Designing a minibinder against a DUF192 domain-containing protein

How can a small helical protein cover exposed aromatic and aliphatic side chains while also accommodating the charged arginines beside them? That is the problem posed by this site on a DUF192 domain-containing protein from Xanthomonadales.

Target sequence: MRVGGIYRDDQCVVPCVWRAASWWERARGLLGRPALRQGEGLLIEPCASVHTFWMGYPIDLAFLDADDRVVRTCTGVLPWRARASRGACKTLELPVGALEALSLAPGDQCTWQAS

Starting binder, 92 residues in three helices: SLEARIAEFSRSARRVVRETSRLLRRGAFTEAEMREFRRLIGRVRRAAAAVAQELIEQGLEDQAPTEEQFRRLSEARNELRDHVERVVRRAQ

In silico complex, binder last:
């Protein structure tokens, strides 16, 4: 799994974001994963819908289109829920509270860059 | 239907366990066997996503699962998780 940061306007807004690209990394969603800490994120691609079926904690979500533009945000998504966004091809999972702290909103362009 | 999607998830998860159990007995994996293992896991991931999509289409995305739904999804997933962990450990 590769690590990098999320950049908005050339500023790193989330410094430690793992990218789930391989089959193994994508399968970890079925297998469980530890809670993200502040400053961390998980970028899943391709992904236009997310479920929290086996999670033990809430999360924040951002849905991104092919141009890395946020098309939808969802705050405080509880375990055993589902969310989707038409036009999305990636999802950014963040710890609860991160969307508000970063003022991350639809229209923002947020690009992942490897560290 | 939601019930049909849950049933398909359970079947797909159990199929992985059933069809790849001999990998645990031998401890050695061919490229073809690993490709098939990955393919079957991919079907399970898509089946889980289909449950989520069905919830969204029915307007149920904000509701907690019933006890029966929770049991069915979790039993199949827990068996699969334990199996995958064993397979991955043996492949190292």
């Amino acid at each position: 799994m590769r690590v990098g940061g999320i950049y908005r306007d050339d500023q790193c807004v989330v410094p430690c974001v793992w990218r789930a690209a391989s089959w193994w990394e994508r399968a970890r969603g079925l297998l469980g994963r530890p809670a993200l800490r502040q400053g961390e994120g998980l970028l899943i691609e391709p992904c236009a819908s997310v479920h929290t079926f086996w999670m033990g904690y809430p999360i924040d979500l951002a849905f991104l289109d092919a141009d890395d533009r946020v098309v939808r945000t969802c705050t405080g998504v509880l375990p055993w829920r589902a969310r989707a966004s038409r036009g999305a091809c990636k999802t950014l999972e963040l710890p609860v509270g991160a969307l508000e702290a970063l003022s991350l909103a639809p229209g923002d362009q947020c690009t992942w860059q490897a560290s | 239907s939601l019930e049909a999607r849950i049933a398909e998830f359970s079947r797909s998860a159990r199929r992985v366990v059933r069809e790849t159990s001999r990998l645990l007995r031998r401890g050695a994996f061919t490229e073809a066997e690993m490709r098939e293992f990955r393919r079957l896991i991919g079907r399970v991931r898509r089946a889980a996503a289909a449950v989520a999509q069905e919830l969204i289409e029915q307007g149920l995305e904000d509701q907690a699962p019933t006890e029966e739904q929770f049991r069915r999804l979790s039993e199949a997933r827990n068996e699969l998780r334990d199996h995958v962990e064993r397979v991955v450990r043996r492949a190292q």

All structures and binding outcomes here are computational estimates, and none has been measured. Each variant is made from the working design, the best so far, and compared with it; swaps carry forward only where stated.

1. What happens when V51I and A52V enlarge neighboring side chains on helix 2? The modelled interface deteriorates. Binder I51 still rests on target F53, but position 52 trades F53 for target A82 while keeping H51, and binder I56 loses target A82 and R83. The extra bulk may disturb how this helix sits.

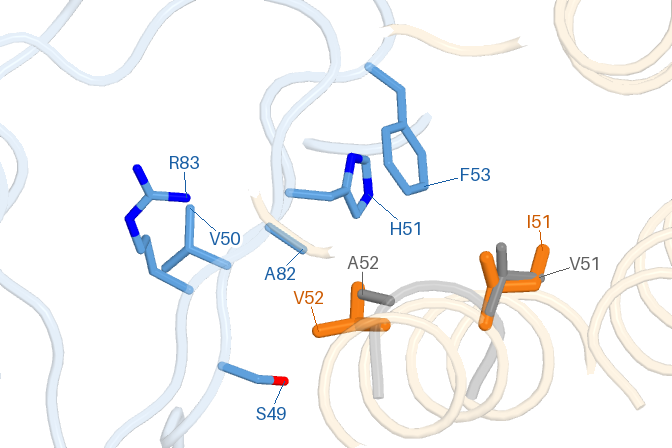
A52V and V51I near target H51, F53, A82 and R83, with old side chains gray, new ones orange and target residues blue. In every panel, a dashed line is a polar contact in that particular model; a bond that most other predictions lack is treated as absent in the text.

2. How do Q63E in the loop and R77F on helix 3 fare? The predicted effect is strongly negative. Binder R77 hydrogen-bonds to the backbone of target L30 and L31; phenylalanine lies against target L30 and W54 but cannot donate those bonds, a plausible cost. Binder position 63 stays at the fringe of the interface.

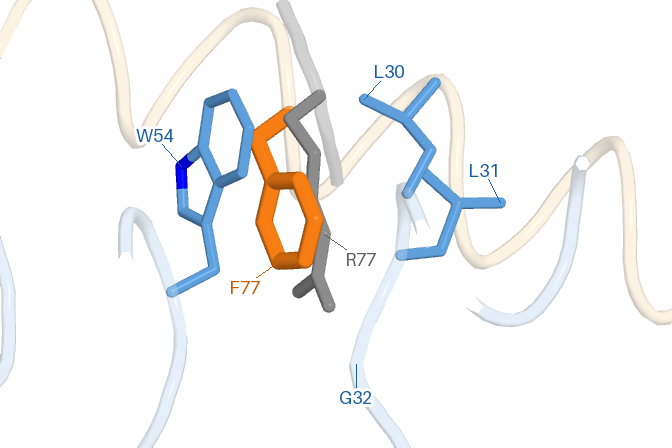
R77F beside target L30, L31, G32 and W54.

3. What about R77Q, paired with F9Y on helix 1? This variant is predicted to be very damaging. Binder Q77 keeps the hydrogen bond to the target backbone at L30 but not at L31, and Y9 only grazes target W54, which F9 lies against. Either loss could matter.

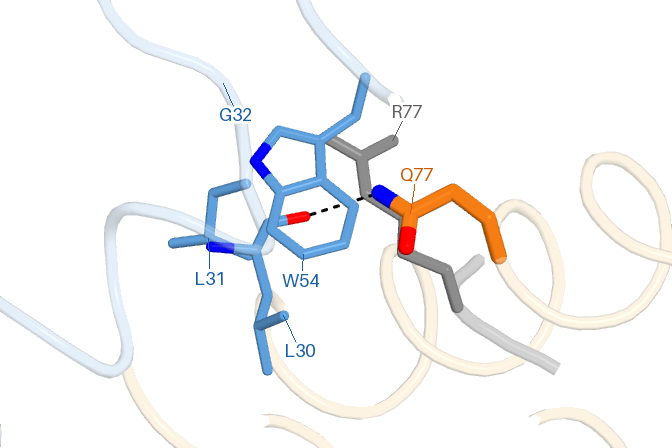
R77Q with target L30, L31, G32 and W54.

4. Do R38K on helix 2 and D62N in the loop change the prediction? They are predicted to be tolerated. Binder K38 largely withdraws from target W23. Binder N62 keeps the backbone hydrogen bond to target R81 and replaces the salt bridge to target R83 with a hydrogen bond, suggesting that the charge is dispensable.

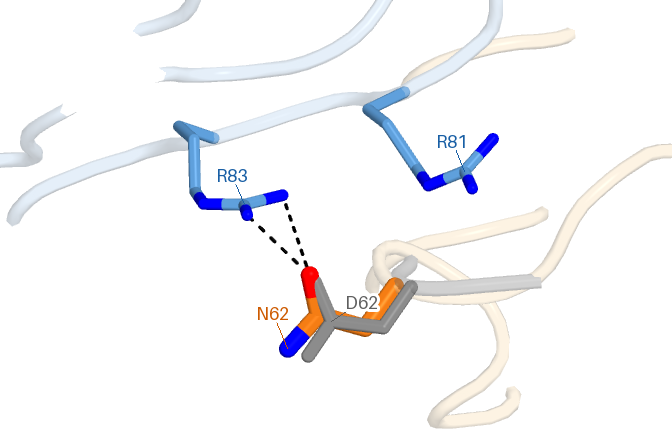
D62N beside target R81 and R83.

5. What does A76P do on helix 3? The modelled interaction gets stronger, and the swap enters the working design. Neither alanine nor proline makes lasting contact with the target, so the contacts do not explain the gain.

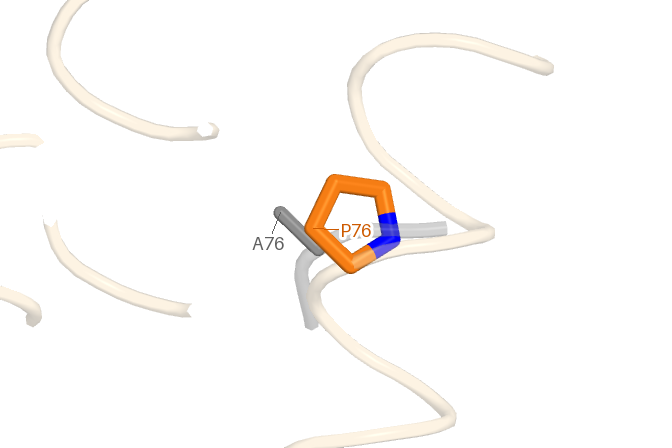
A76P, with no target residue near enough to be drawn.

6. How does a proline fare in the loop, as A64P? It is disfavored by the calculation. Binder P64 settles against target R81, which alanine only brushes, and the binder shifts. Helix 1 gains contacts with target W80 and R28, but binder F9 and V44 lose target L30, perhaps a poor exchange.

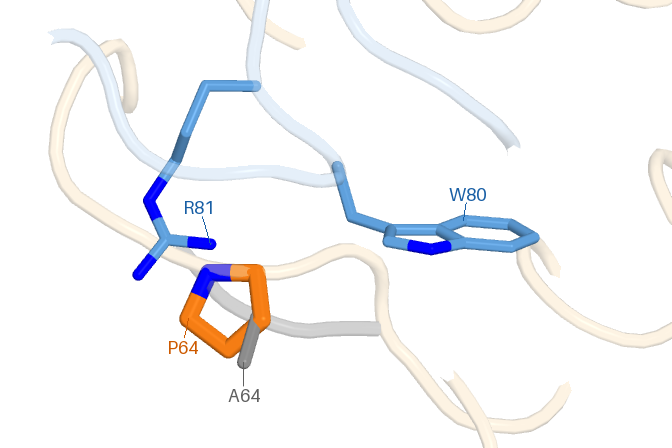
A64P next to target W80 and R81.

7. What follows from Q63I in the loop and L73I on helix 3? The predicted effect is severely negative. Binder L73 lies against target W80 beforehand, with Q63 at the margin, but the variant cannot be placed reliably on the target. There are thus no new contacts to explain the result.

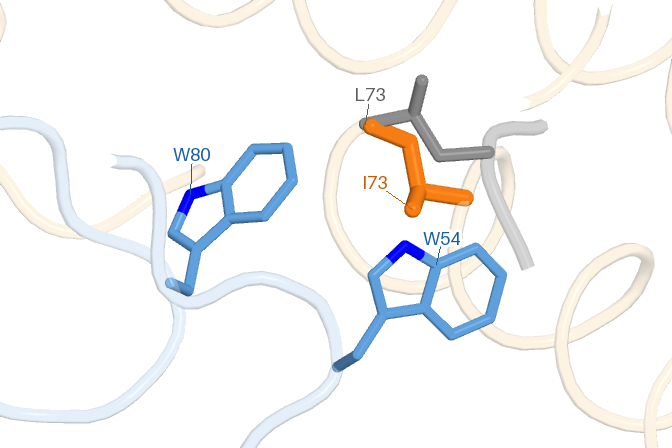
L73I with target W54 and W80.

8. What comes of two amides on helix 1, F9Q and E19N? The modelled interface improves, and both carry forward. Binder F9 touches target L30 and W54; Q9 instead hydrogen-bonds to W54 and meets target W80, while position 19 makes no lasting contact. The binder shifts, bringing its I6 onto W80 and its S10 into a hydrogen bond with the W54 backbone, although its E61 loses target A82. Tryptophan has a polar NH, which may help explain why an amide suits this spot.

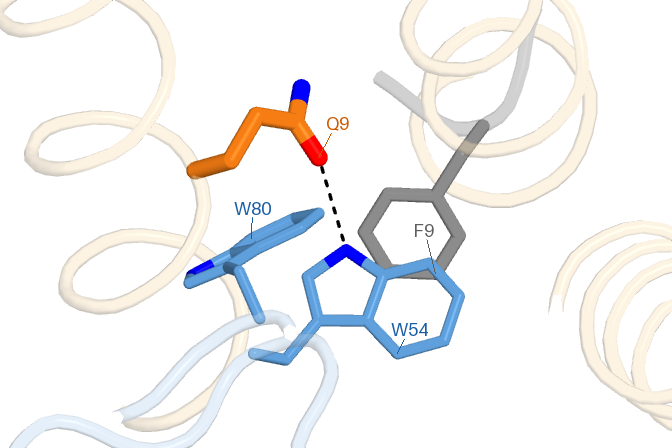
F9Q near target W54 and W80, with the old binder laid onto the new pose.

9. How does the design respond to I6E on helix 1 and I41P on helix 2? The predicted effect is neutral. Binder E6 still rests on target W80, presumably through its methylene groups. Position 41 loosens its contact with target A27, while binder E61 gains a possibly compensating hydrogen bond to the backbone of target A84.

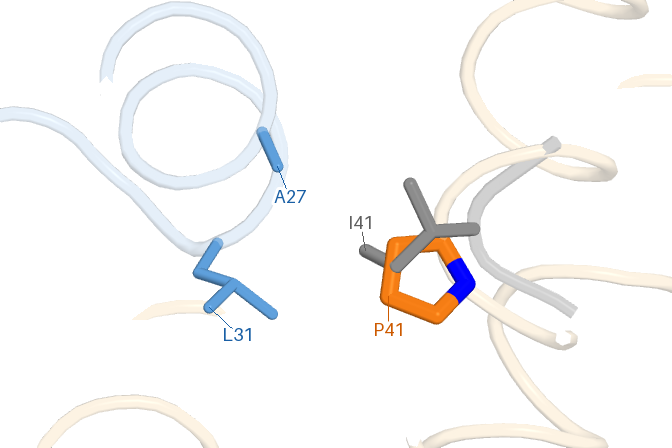
I41P beside target A27 and L31.

10. What if R38K comes with D62E? The modelled interaction is about as strong as before. Both swaps preserve charge: binder K38 stays on target W23, and binder E62 retains the backbone hydrogen bond to target R81 and the salt bridge with target R83.

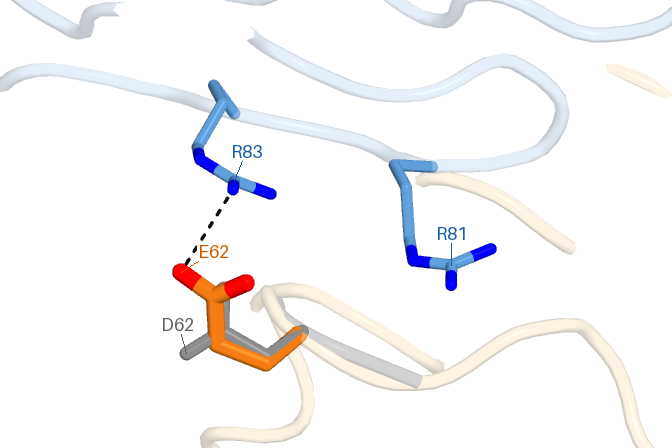
D62E with target R81 and R83.

11. What is the effect of L24A on helix 1 with L73Y on helix 3? The modelled interface deteriorates sharply. Shortening binder L24 removes its contact with target W24. Binder Y73 still meets target F53, W54 and W80, but binder S10 loses its hydrogen bond to W80, and S10 and A13 stop packing against W54. The ring may be crowding helix 1 away.

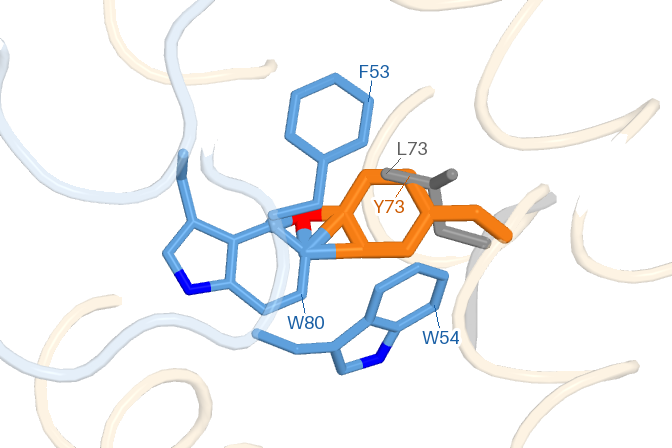
L73Y among target F53, W54 and W80.

12. How do A52L on helix 2 and D62Q in the loop fare together? They are predicted to be highly damaging. Beforehand, binder A52 sits against target F53 and D62 pairs with target R83; afterward, no trustworthy arrangement emerges. Since position 62 accepts asparagine and glutamate, bulk at 52 is the likelier cause, though it is not isolated.

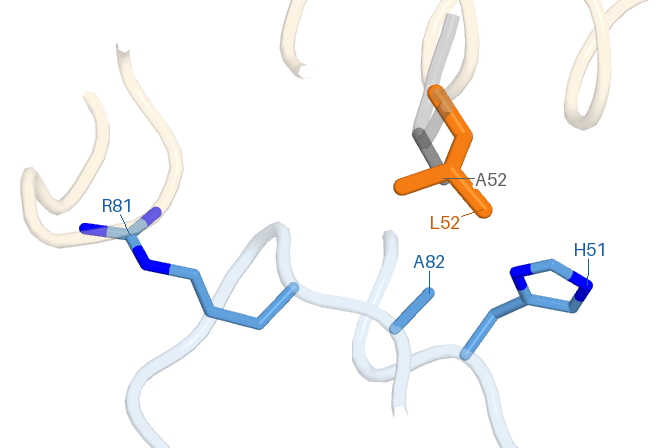
A52L near target H51, R81 and A82, with the old binder laid onto the new pose.

13. What results from V44L on helix 2 and A64W in the loop? The modelled interaction gets much weaker. Binder L44 keeps target L30 and W54, and W64 moves onto target W80. The binder shifts, its I6 and Q9 leave W80, and Q9 loses its hydrogen bond to W54. The new tryptophan may compete with helix 1 for the same surface.

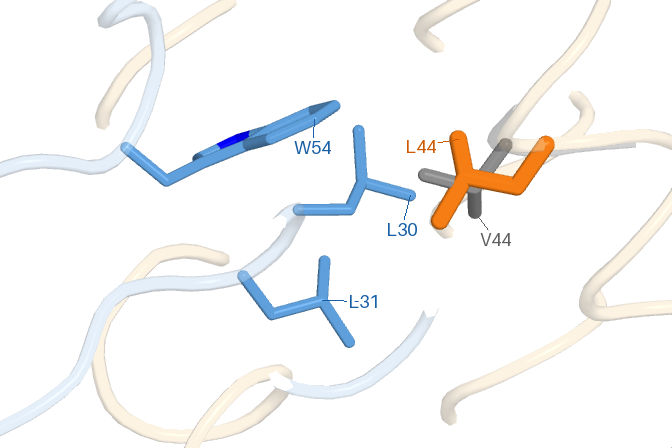
V44L beside target L30, L31 and W54.

14. What about replacing two isoleucines, through I6M and I41L? The pair is predicted to be advantageous and joins the working design. Binder M6 stays on target W80, position 41 moves from target A27 to L30, and binder L24 gains target W23. Both new residues suit helices better than isoleucine does, which may help, but their contributions cannot be separated.

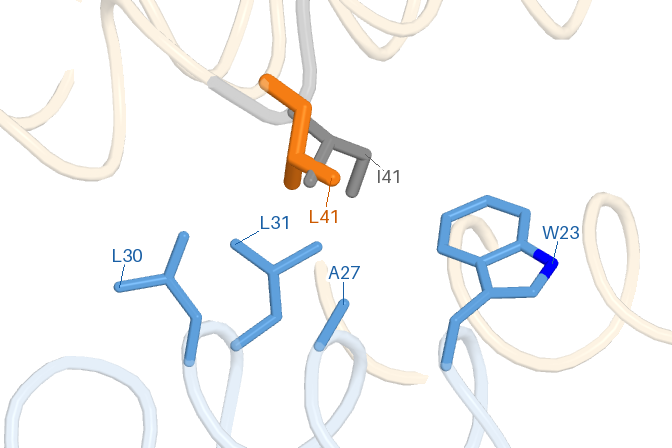
I41L with target W23, A27, L30 and L31.

15. What happens when L41A and A52G trim helix 2? The predicted effect is negative. Binder A41 scarcely reaches target L30, and G52 scarcely reaches target F53, so two nonpolar contacts fade. Binder S21 also loses its hydrogen bond to target W24. Glycine's flexibility may add to the cost.

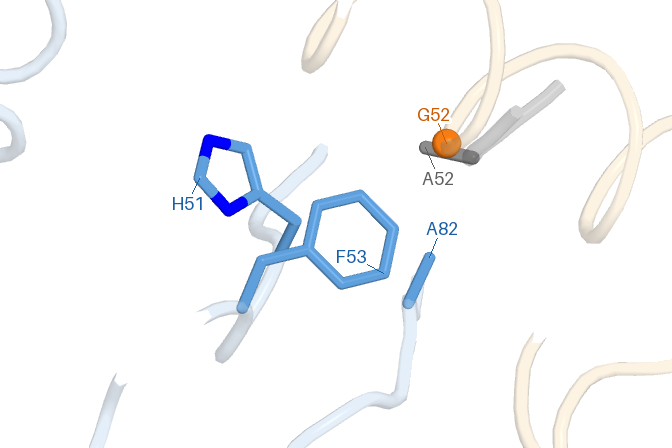
A52G near target H51, F53 and A82.

16. How does S10F on helix 1 affect the design? It is predicted to be tolerated, without a gain. Binder S10 hydrogen-bonds to target W80 and to the backbone of target W54 and M55. Phenylalanine gives up those bonds and spreads across target W54, M55, G56 and Y57, so added packing apparently offsets lost polar contacts.

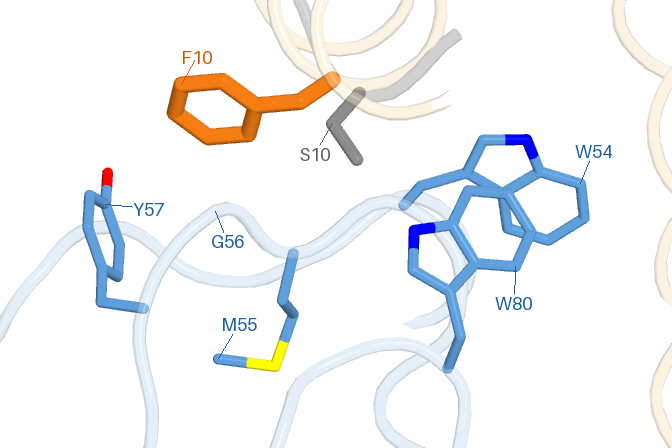
S10F with target W54, M55, G56, Y57 and W80.

17. Do M6R and T20A on helix 1 make a difference? The calculation rates the variant about level with the working design. Binder R6 still lies on target W80, and A20 on target W24. With glutamate also accepted at position 6, reaching the ring seems to matter more than charge.

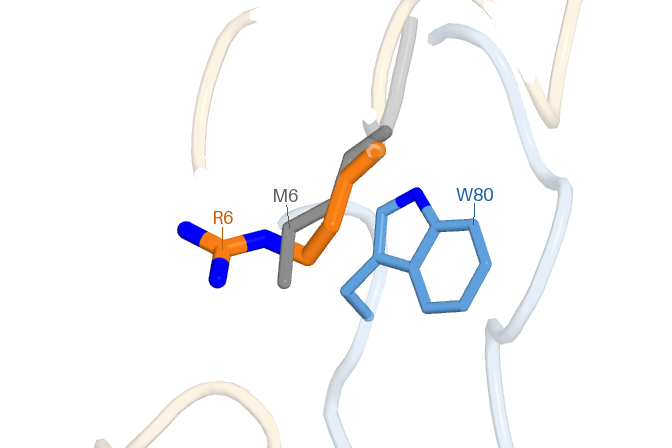
M6R beside target W80.

18. What do two leucines, A48L and A52L, do on helix 2? The modelled interaction gets weaker. Binder L48 adds target L30 and W54 to its contacts with H51 and F53, but L52 leaves F53 for target H51 and A82. Binder V44 loses L30 and I56 loses A82, suggesting that the leucines displace their neighbors.

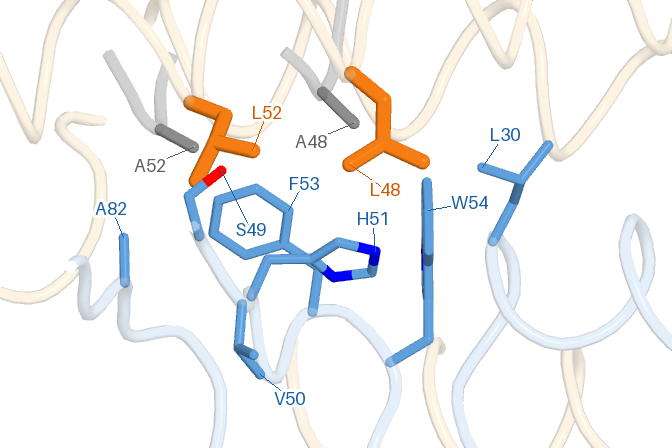
A48L and A52L near target L30, H51, F53, W54 and A82.

19. How do Q63Y in the loop and L73W on helix 3 fare? They are strongly disfavored by the calculation. Binder Y63 stays peripheral, and W73 keeps target F53, W54 and W80. As in the L73Y variant, binder S10 loses its hydrogen bond to W80; binder P65 also leaves F53. Crowding is again a possible cause.

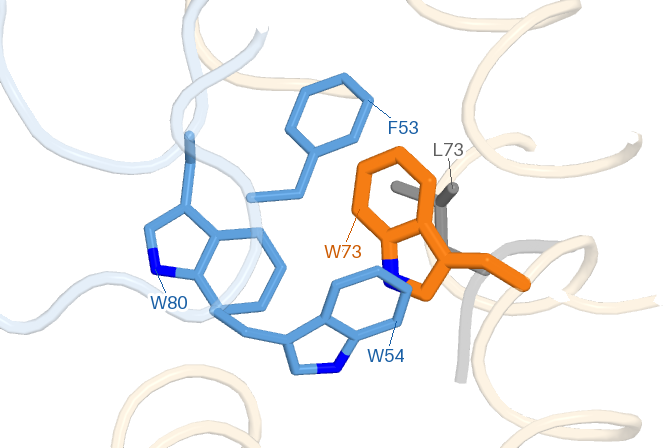
L73W among target F53, W54 and W80.

The best design overall is variant 14, which carries I6M, F9Q, E19N, I41L and A76P. Its interface is confidently modelled, and the calculation favors it far above the start.

Final sequence: SLEARMAEQSRSARRVVRNTSRLLRRGAFTEAEMREFRRLLGRVRRAAAAVAQELIEQGLEDQAPTEEQFRRLSEPRNELRDHVERVVRRAQ

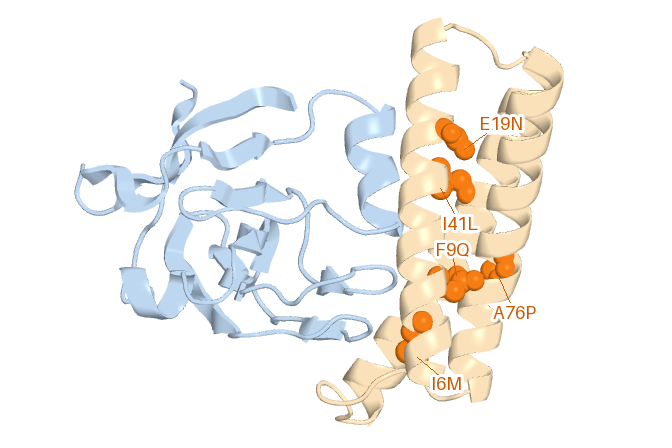
The whole final complex, with the target pale blue, the binder pale orange and side chains that differ from the start as orange spheres.

What does this target want from a binder? The predictions favor surrounding target F53, W54 and W80 with nonpolar side chains, here binder M6, V44, V51, L55, P65, F70 and L73, together with hydrogen bonds from binder Q9 and S10. Position 6 also accepts long charged residues, and position 10 accepts phenylalanine. Along the target's helix, binder L24 and F37 cover target W23 and W24, while binder L41 meets target L30 and binder R77 lies against target L31 and W54. Facing the target's arginines, binder E61 and D62 supply salt bridges, although glutamate or asparagine serves about equally at 62. Proline at binder position 76 is favored for reasons the contacts leave open.

The predictions also favor keeping alanine at binder positions 52 and 64, leucine at 73 and arginine at 77. Every variant altering these, or the peripheral Q63, is disfavored, though only A64P is tested alone. Above all, they argue against adding bulk where it displaces neighboring contacts, even when the new side chain itself touches more of the target.